# Antibody Fv substitutions against an HTH araC/xylS-type domain-containing protein

The target is an HTH araC/xylS-type domain-containing protein from Enterobacteriaceae.

Target sequence (residues given without a prefix): MSPLRYQKWLRLNEVRRTMLNEHYDVTTAAYAVGYESLSHFRREYLRMFGESPKRDITRLRKSVGQL

Starting Fv (heavy chain H: and light chain L:, each numbered sequentially): VH: EVQLVESGGGLVQPGGSLRLSCAASGFTSRYDTDHWVRQAPGKGLEWVARIVPRKGFTRYADSVKGRFTISADTSKNTAYLQMNSLRAEDTAVYYCSRTSSRGGGTLKVWGQGTLVTVSS VL: DIQMTQSPSSLSASVGDRVTITCRASQDIESALAWYQQKPGKAPKLLIYSADNLESGVPSRFSGSRSGTDFTLTISSLQPEDFATYYCQQYYKFPLTFGQGTKVEIK

Structure prediction before any mutation:
Amino acid sequence: MSPLRYQKWLRLNEVRRTMLNEHYDVTTAAYAVGYESLSHFRREYLRMFGESPKRDITRLRKSVGQL
Amino acid sequence: EVQLVESGGGLVQPGGSLRLSCAASGFTSRYDTDHWVRQAPGKGLEWVARIVPRKGFTRYADSVKGRFTISADTSKNTAYLQMNSLRAEDTAVYYCSRTSSRGGGTLKVWGQGTLVTVSS
Amino acid sequence: DIQMTQSPSSLSASVGDRVTITCRASQDIESALAWYQQKPGKAPKLLIYSADNLESGVPSRFSGSRSGTDFTLTISSLQPEDFATYYCQQYYKFPLTFGQGTKVEIK
Repeated sequence: MSPLRYQKWLRLNEVRRTMLNEHYDVTTAAYAVGYESLSHFRREYLRMFGESPKRDITRLRKSVGQL
Repeated sequence: EVQLVESGGGLVQPGGSLRLSCAASGFTSRYDTDHWVRQAPGKGLEWVARIVPRKGFTRYADSVKGRFTISADTSKNTAYLQMNSLRAEDTAVYYCSRTSSRGGGTLKVWGQGTLVTVSS
Repeated sequence: DIQMTQSPSSLSASVGDRVTITCRASQDIESALAWYQQKPGKAPKLLIYSADNLESGVPSRFSGSRSGTDFTLTISSLQPEDFATYYCQQYYKFPLTFGQGTKVEIK
């Protein structure tokens, strides 16, 4: 993984964690880690994780919430 | 609840400098972003700058880029706007504002503003 | 930069009237649109975020809607405390930009 891709991975995982653990909405979490465009954020998220932010978080919350 | 208080406004001559402060009190989140928004007398709102205090990322409106610097001191829960090379068109009430965990990056919490007058 | 165009610039209305304010974005911003209320000498107050979500503590007479790049703030029955200036603001991308404002005055 390139250094640039690794930085994006760290940032996007922080968004993911923030939404899962602290219950931030998608847009707020993206801006909290320094994104300046929602379309840019969504493209990078989809490219990195293969799903839209909303769909991914819904799925992940469902997996955790099976408790 | 978060409360924001601006300070540091005043009268200054063109080409001068001022430093504005935005002190936060009450419950705050490390994920809040700090913004400055200004309003010239009788005019609308203009976004000026943003900082992500936890990361140090900054962004500026083109009208102030190179002249204004936003910064934050997380230990004091305070954001700053250093304004250099001030011009008459910078005359405005300056508000600081914060986002919150909800509201999609909107400006939820506002201070009451501090007046900056740039005049000969 | 994304331009936000509000209309009308001002309007006169009576208590009890239905008031509608529109805001058009110069490009697609999805639903990344907020509405603020500002009274003279006061800071703006967030009313609506994500085009149609009412902020906590805001009366239910306020509502928002979206059709493409056109956004609408509606006050279903105007109250005396609603006489103010209203601003839309996009947060789809930086720089954040506001409409020029709509002043709602008593008739």

All structures and binding outcomes described here are computed, and none is measured.

## CDR-L3 and the heavy-chain loops

Step 1 changes L:tyrosine 92 to aspartate and ranks about level with the starting design, which remains the running best. The tyrosine packs against target Leu38 and Ser39, while backbone hydrogen bonds link the position to Tyr31 and Leu38. Aspartate keeps those bonds and trades the packing for a hydrogen bond to Ser39 and a salt bridge with Arg42. The polar contacts appear to compensate for the lost ring.

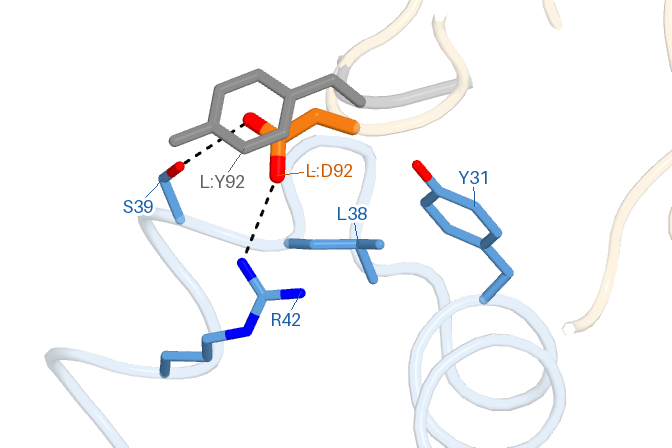
L:tyrosine 92 to aspartate near target Tyr31, Leu38, Ser39 and Arg42, with the old side chain in gray, the new one in orange and target residues in blue. These views use one predicted model apiece and draw its polar contacts as dashes; the text goes by what most predictions agree on, which may be fewer bonds.

In step 2, H:arginine 102 to lysine is predicted to be harmless but brings no gain, and is not kept. Arginine only grazes target His23 and Asp25, and lysine is similarly distant from Asp25 and Thr28. With the charge conserved and so little contact, there is probably little to lose.

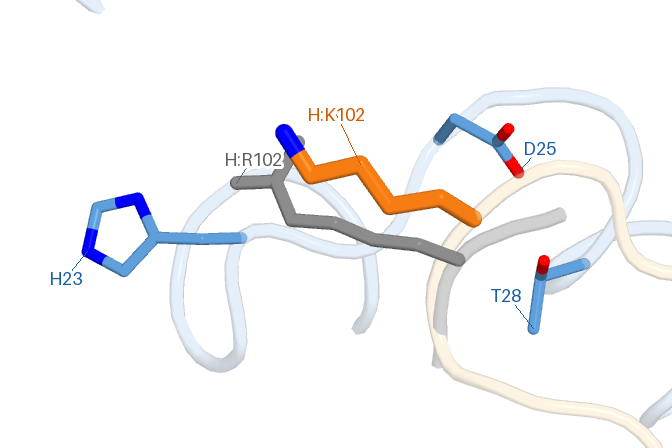
H:arginine 102 to lysine beside target His23, Asp25 and Thr28.

Step 3 combines H:arginine 50 to glycine, H:arginine 59 to glycine and L:tyrosine 92 to tryptophan. This variant is far less likely to bind, by the model, and is dropped. Both arginines form salt bridges with target Glu36 in the starting design, whereas the variant has no reliably placed complex. Removing the positive charge around Glu36 is a plausible cause, but the bulkier tryptophan could also contribute.

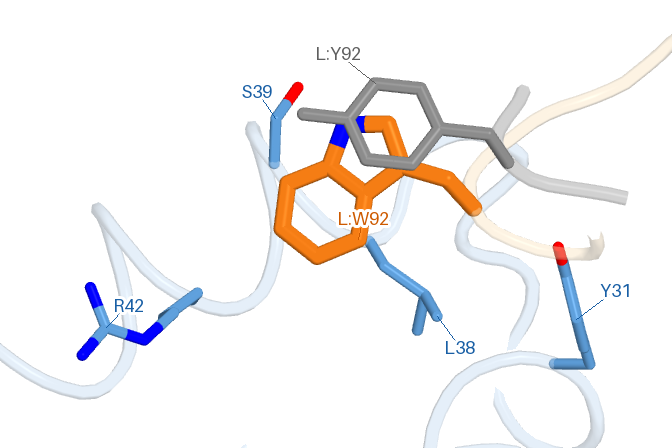
L:tyrosine 92 to tryptophan, shown with target Tyr31, Leu38, Ser39 and Arg42.

Step 4, L:leucine 96 to tryptophan, is expected to enhance affinity and becomes the running best. Leucine makes no consistent contact with the target, but the larger indole reaches target Tyr31 and packs against it. L:Phe94 already lies against that tyrosine, so the substitution probably completes an aromatic pocket around it.

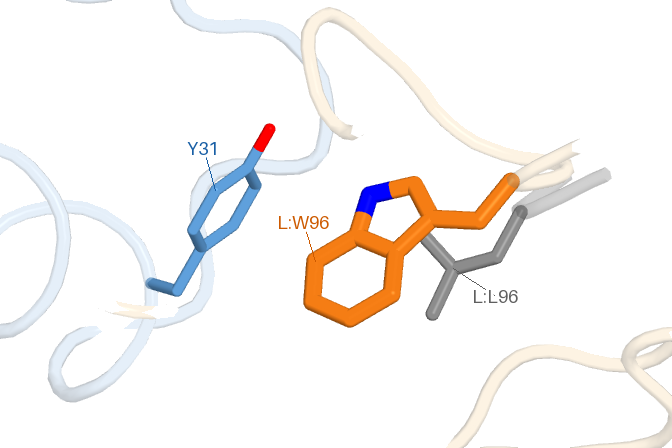
L:leucine 96 to tryptophan next to target Tyr31.

## CDR-H2 and CDR-H1

Step 5 takes H:phenylalanine 57 to tryptophan, which ranks far lower than the running best and is discarded. Phenylalanine rests on target Val33 and Gly34, at the end of a helix, where glycine lets a flat ring approach the backbone closely. The model finds no dependable arrangement with tryptophan, suggesting that this site cannot accommodate the larger ring.

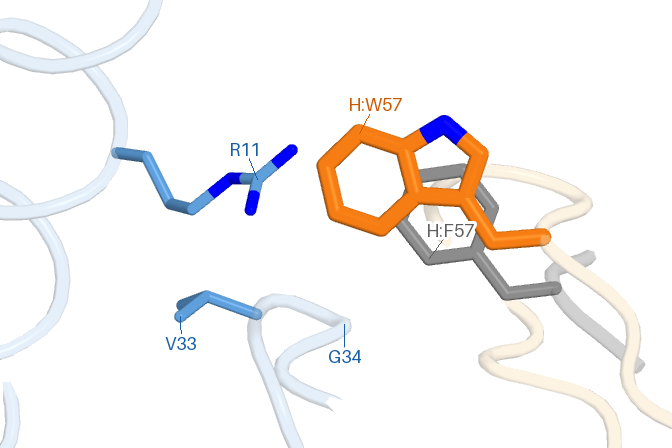
H:phenylalanine 57 to tryptophan among target Arg11, Val33 and Gly34.

H:arginine 50 to leucine, in step 6, is predicted to be very harmful and is not retained. In the running best, this arginine hydrogen bonds to the backbone of target Tyr35, next to Glu36. Leucine is shorter, uncharged and unable to donate such a bond, and the complex becomes uncertain. This isolated change suggests that losing H:Arg50 could have been enough to account for step 3.

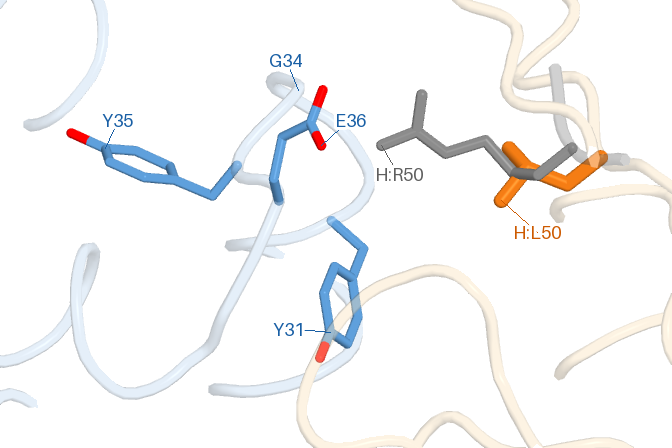
H:arginine 50 to leucine facing target Tyr31, Gly34, Tyr35 and Glu36.

Step 7 changes H:threonine 33 to serine and ranks lower, so threonine stays. It lightly brushes target Tyr31 and Ala32, whereas serine has no stable contact. Elsewhere, CDR-H1 gains contacts with Tyr24 and Glu14 but loses packing on Glu22, and the hydrogen bonds from H:Arg50 to Tyr35 and H:Gly105 to Thr28 disappear. The threonine methyl group may help hold the surrounding loops in position.

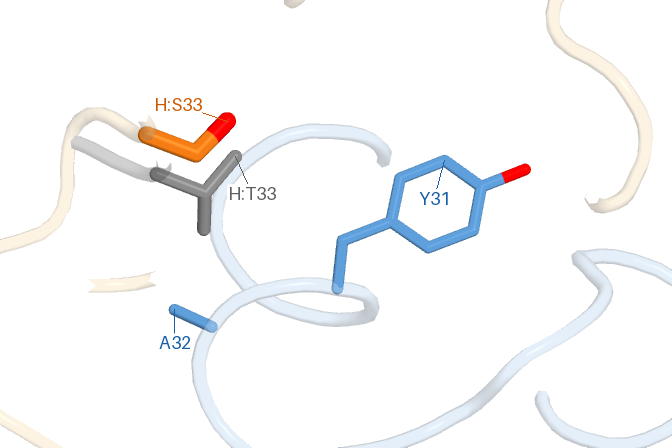
H:threonine 33 to serine near target Tyr31 and Ala32.

## CDR-H3 and adjacent sites

In step 8, H:glycine 104 to aspartate is expected to reduce affinity and is set aside. Glycine sits at the edge of contact with target Asp25, Thr27 and Thr28. Aspartate gains a hydrogen bond to Thr27 but brings its negative charge close to Asp25, and H:Arg50 loses its bond to Tyr35. Charge repulsion probably outweighs the new bond, although reduced loop flexibility may also matter.

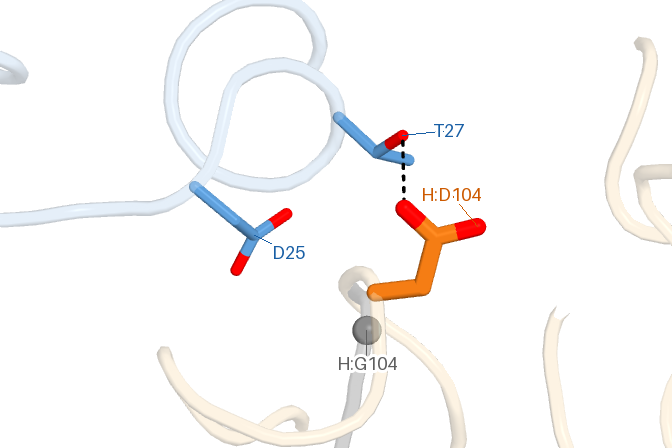
H:glycine 104 to aspartate alongside target Asp25 and Thr27.

Step 9, L:tyrosine 92 to leucine, leaves the ranking essentially unchanged and is not adopted. The side-chain packing on target Leu38 and Ser39 is lost, while the backbone hydrogen bonds to Tyr31 and Leu38 persist. Together with step 1, this suggests that the position contributes mainly through its main chain and does not need a ring.

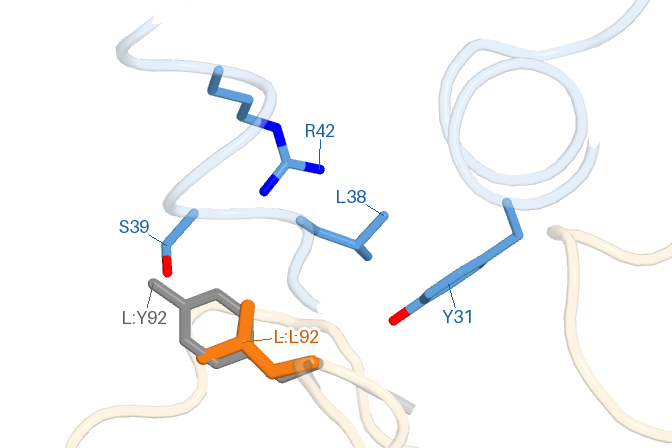
L:tyrosine 92 to leucine beside target Tyr31, Leu38, Ser39 and Arg42.

Step 10 introduces H:glycine 105 to phenylalanine, L:tyrosine 91 to threonine and L:tyrosine 92 to serine. By the model, binding becomes far less likely, and none is kept. In the running best, H:Gly105 makes a backbone hydrogen bond to target Thr28, L:Tyr91 packs on Thr27, and both tyrosines bond to Tyr31 through their backbones. The variant cannot be placed with confidence. Added bulk at H:105 and lost packing in CDR-L3 are both possible causes, which this step cannot separate.

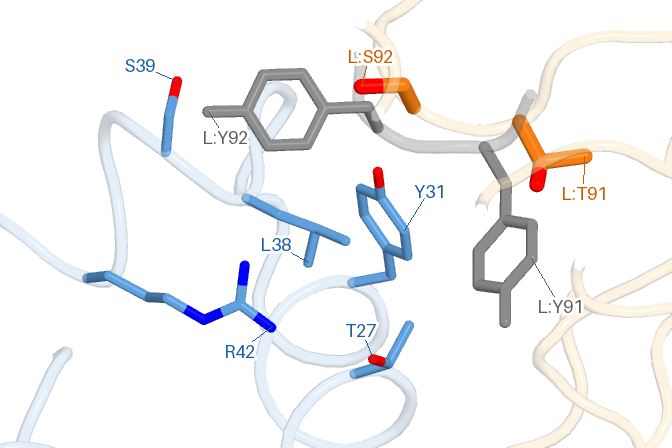
L:tyrosine 92 to serine and L:tyrosine 91 to threonine, with target Thr27, Tyr31, Leu38, Ser39 and Arg42.

With H:serine 101 to lysine, step 11 ranks far higher and becomes the running best. Serine packs on target Tyr24 and Thr28. Lysine lies along His23 and Tyr24, hydrogen bonds to the backbone of Glu22 and pairs its own backbone with that of Asp25. Neighboring H:Ser100 gains a backbone bond to Thr28. Lysine appears well matched to this acidic stretch, since its long aliphatic stem can cover rings while its amine reaches a carbonyl at the helix end.

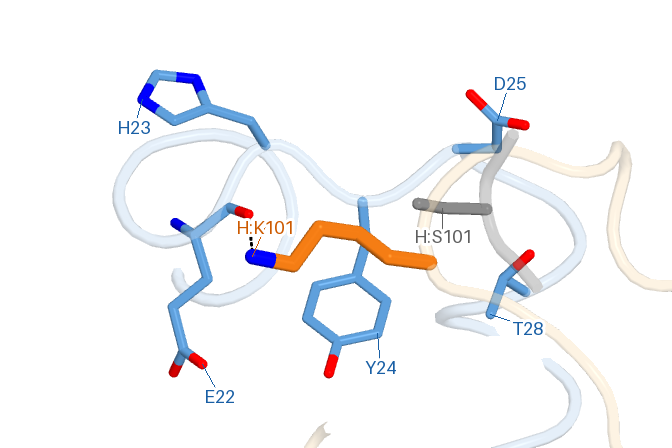
H:serine 101 to lysine with target Glu22, His23, Tyr24, Asp25 and Thr28.

Step 12 joins H:phenylalanine 57 to methionine, H:arginine 102 to leucine and L:tyrosine 92 to leucine. The set is predicted to be harmful and is not carried forward. Methionine still touches target Gly34 but no longer Val33. H:Leu102 lacks the hydrogen bond that arginine now makes to the His23 backbone, and L:Leu92 packs on Leu38 but not Ser39. H:Arg30 also loses a salt bridge with Glu22, while H:Arg50 regains one with Glu36. Because L:Leu92 was neutral in step 9, the heavy-chain substitutions are the likelier causes, though neither is isolated.

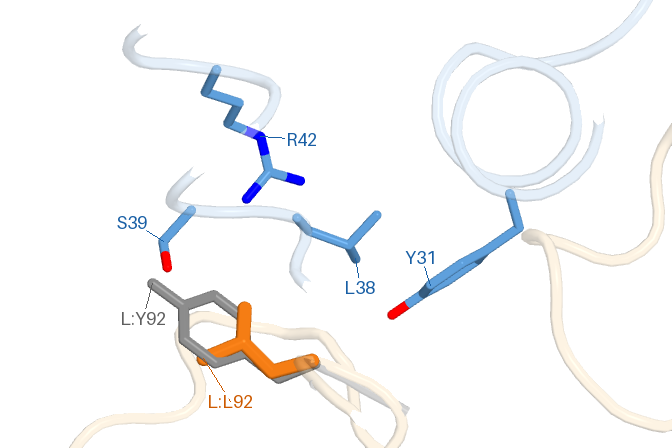
L:tyrosine 92 to leucine, drawn with target Tyr31, Leu38, Ser39 and Arg42.

Step 13 changes H:glycine 105 to alanine, ranks lower and leaves the running best in place. Alanine preserves the backbone bond to target Thr28 and adds packing on Thr27, Thr28 and Tyr31, while H:Gly104 gains a bond to Thr27. However, L:Tyr91 loses its packing on Thr27 and H:Lys101 its packing on His23. In this background, even a methyl group seems to disturb its neighbors.

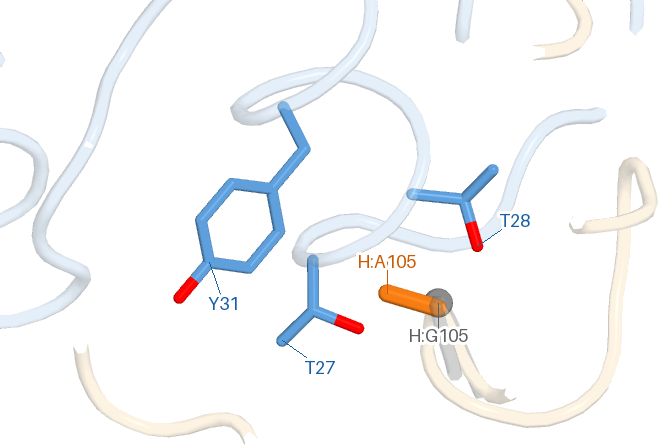
H:glycine 105 to alanine against target Thr27, Thr28 and Tyr31.

H:glycine 105 to tyrosine, in step 14, is expected to reduce affinity sharply and is also dropped. The ring packs on the same target residues as alanine, and the bond to Thr28 survives. H:Lys101 gains a backbone bond to Thr28 but again leaves His23, and H:Arg54 loses a salt bridge with Glu14. A large side chain against this helix may shift the whole Fv, which would also fit step 10.

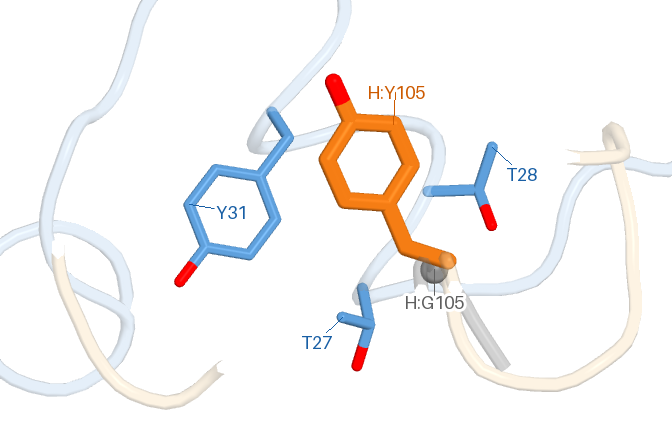
H:glycine 105 to tyrosine against target Thr27, Thr28 and Tyr31.

## CDR-H1 and the CDR3 loops

Step 15, H:serine 29 to asparagine, ranks about the same as the running best and is not taken up. Both residues make only glancing contact with target Tyr24, so one small polar side chain appears to serve as well as the other at this peripheral site.

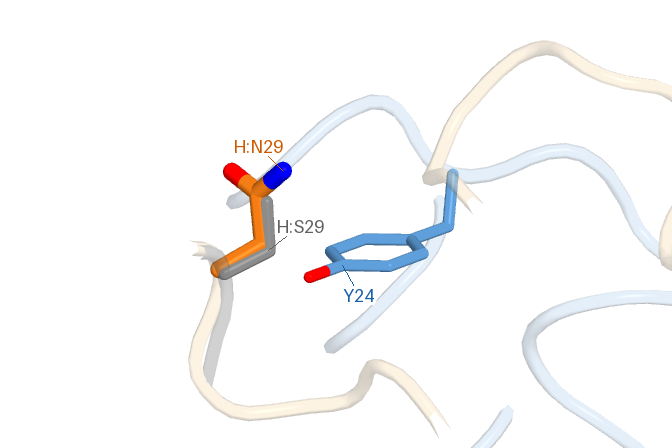
H:serine 29 to asparagine near target Tyr24.

Step 16 combines H:tyrosine 31 to lysine, H:glycine 105 to alanine and L:tyrosine 92 to glutamate. The combination is predicted to be helpful and becomes the running best. H:Tyr31 packs on target Thr18, Glu22, Tyr24 and Ala32. Lysine keeps the Glu22 and Tyr24 packing, and adds a salt bridge with Glu22, a hydrogen bond to Thr18 and a backbone bond to Tyr24.

H:Ala105 packs on Thr27 and Tyr31 and makes backbone bonds to Thr27 and Thr28, this time without costing L:Tyr91 its packing. L:Glu92 retains the backbone bonds of the tyrosine, exchanges its packing for a bond to the Ser39 backbone and takes over the Arg42 salt bridge from L:Glu30. No substitution can be credited individually, and the contrast with step 13 suggests that the effect of alanine depends on its surroundings.

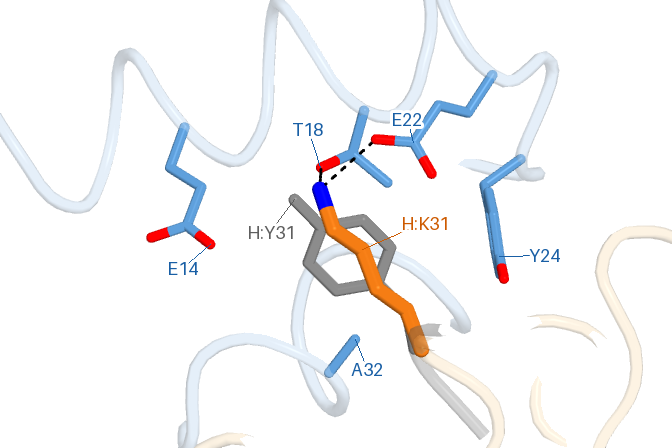
H:tyrosine 31 to lysine among target Glu14, Thr18, Glu22, Tyr24 and Ala32.

Step 17 returns H:lysine 31 to tyrosine, with no clear change in predicted affinity, and lysine is retained. Tyrosine gives up the salt bridge with target Glu22 but hydrogen bonds to Glu14 and packs on Thr18, Tyr24 and Ala32. H:Ala105 loses its bond to Thr28. Either side chain seems to suit this partly acidic, partly nonpolar patch, so the gain in step 16 more probably comes from L:Glu92, H:Ala105 or the two together.

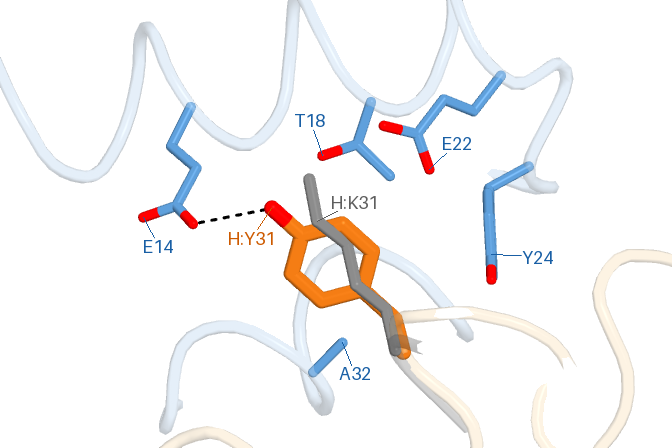
H:lysine 31 to tyrosine among target Glu14, Thr18, Glu22, Tyr24 and Ala32.

## The complete interface

The best design overall is that of step 16. It carries H:Lys31, H:Lys101, H:Ala105, L:Glu92 and L:Trp96, has a confidently modelled interface and ranks far higher than the starting design.

Final Fv: VH: EVQLVESGGGLVQPGGSLRLSCAASGFTSRKDTDHWVRQAPGKGLEWVARIVPRKGFTRYADSVKGRFTISADTSKNTAYLQMNSLRAEDTAVYYCSRTSKRGGATLKVWGQGTLVTVSS VL: DIQMTQSPSSLSASVGDRVTITCRASQDIESALAWYQQKPGKAPKLLIYSADNLESGVPSRFSGSRSGTDFTLTISSLQPEDFATYYCQQYEKFPWTFGQGTKVEIK

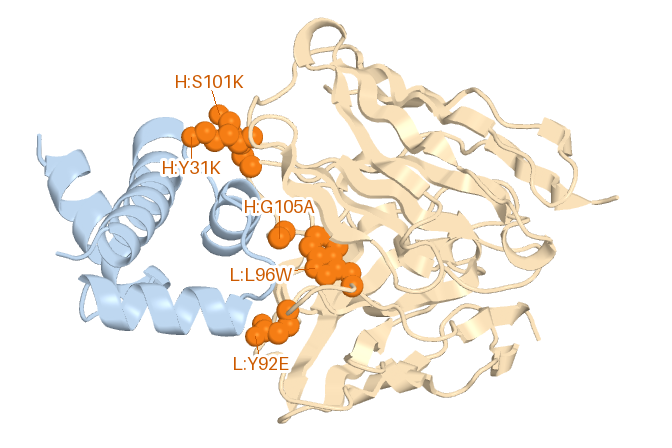
The whole final complex, with the target in pale blue, the binder in pale orange and side chains that differ from the start as orange spheres.

The predictions favor a binder that surrounds target Tyr31 with aromatic residues and presents positive charge to the acidic surface on either side. The clearest individual gains come from a long, basic lysine at H:101, spanning target Glu22 to Asp25, and a large aromatic tryptophan at L:96, which joins L:Phe94 against Tyr31. Arginine is favored at H:50, by Tyr35 and Glu36, and phenylalanine at H:57, over Val33 and Gly34. H:Arg59 pairs with Glu36, and H:Arg54 and H:Lys55 with Glu14, although their separate contributions are untested.

Backbone hydrogen bonds from both CDR3 loops hold much of the modelled interface. These favor glycine at H:104 and a small residue at H:105, where alanine is preferred only alongside other substitutions. L:92 is more permissive, accepting tyrosine, leucine or an acid that can reach target Arg42, and H:31 accepts lysine or tyrosine. The predictions argue against negative charge beside target Asp25, bulk at H:105, a larger ring at H:57, trimming H:Thr33 to serine and removing H:Arg50.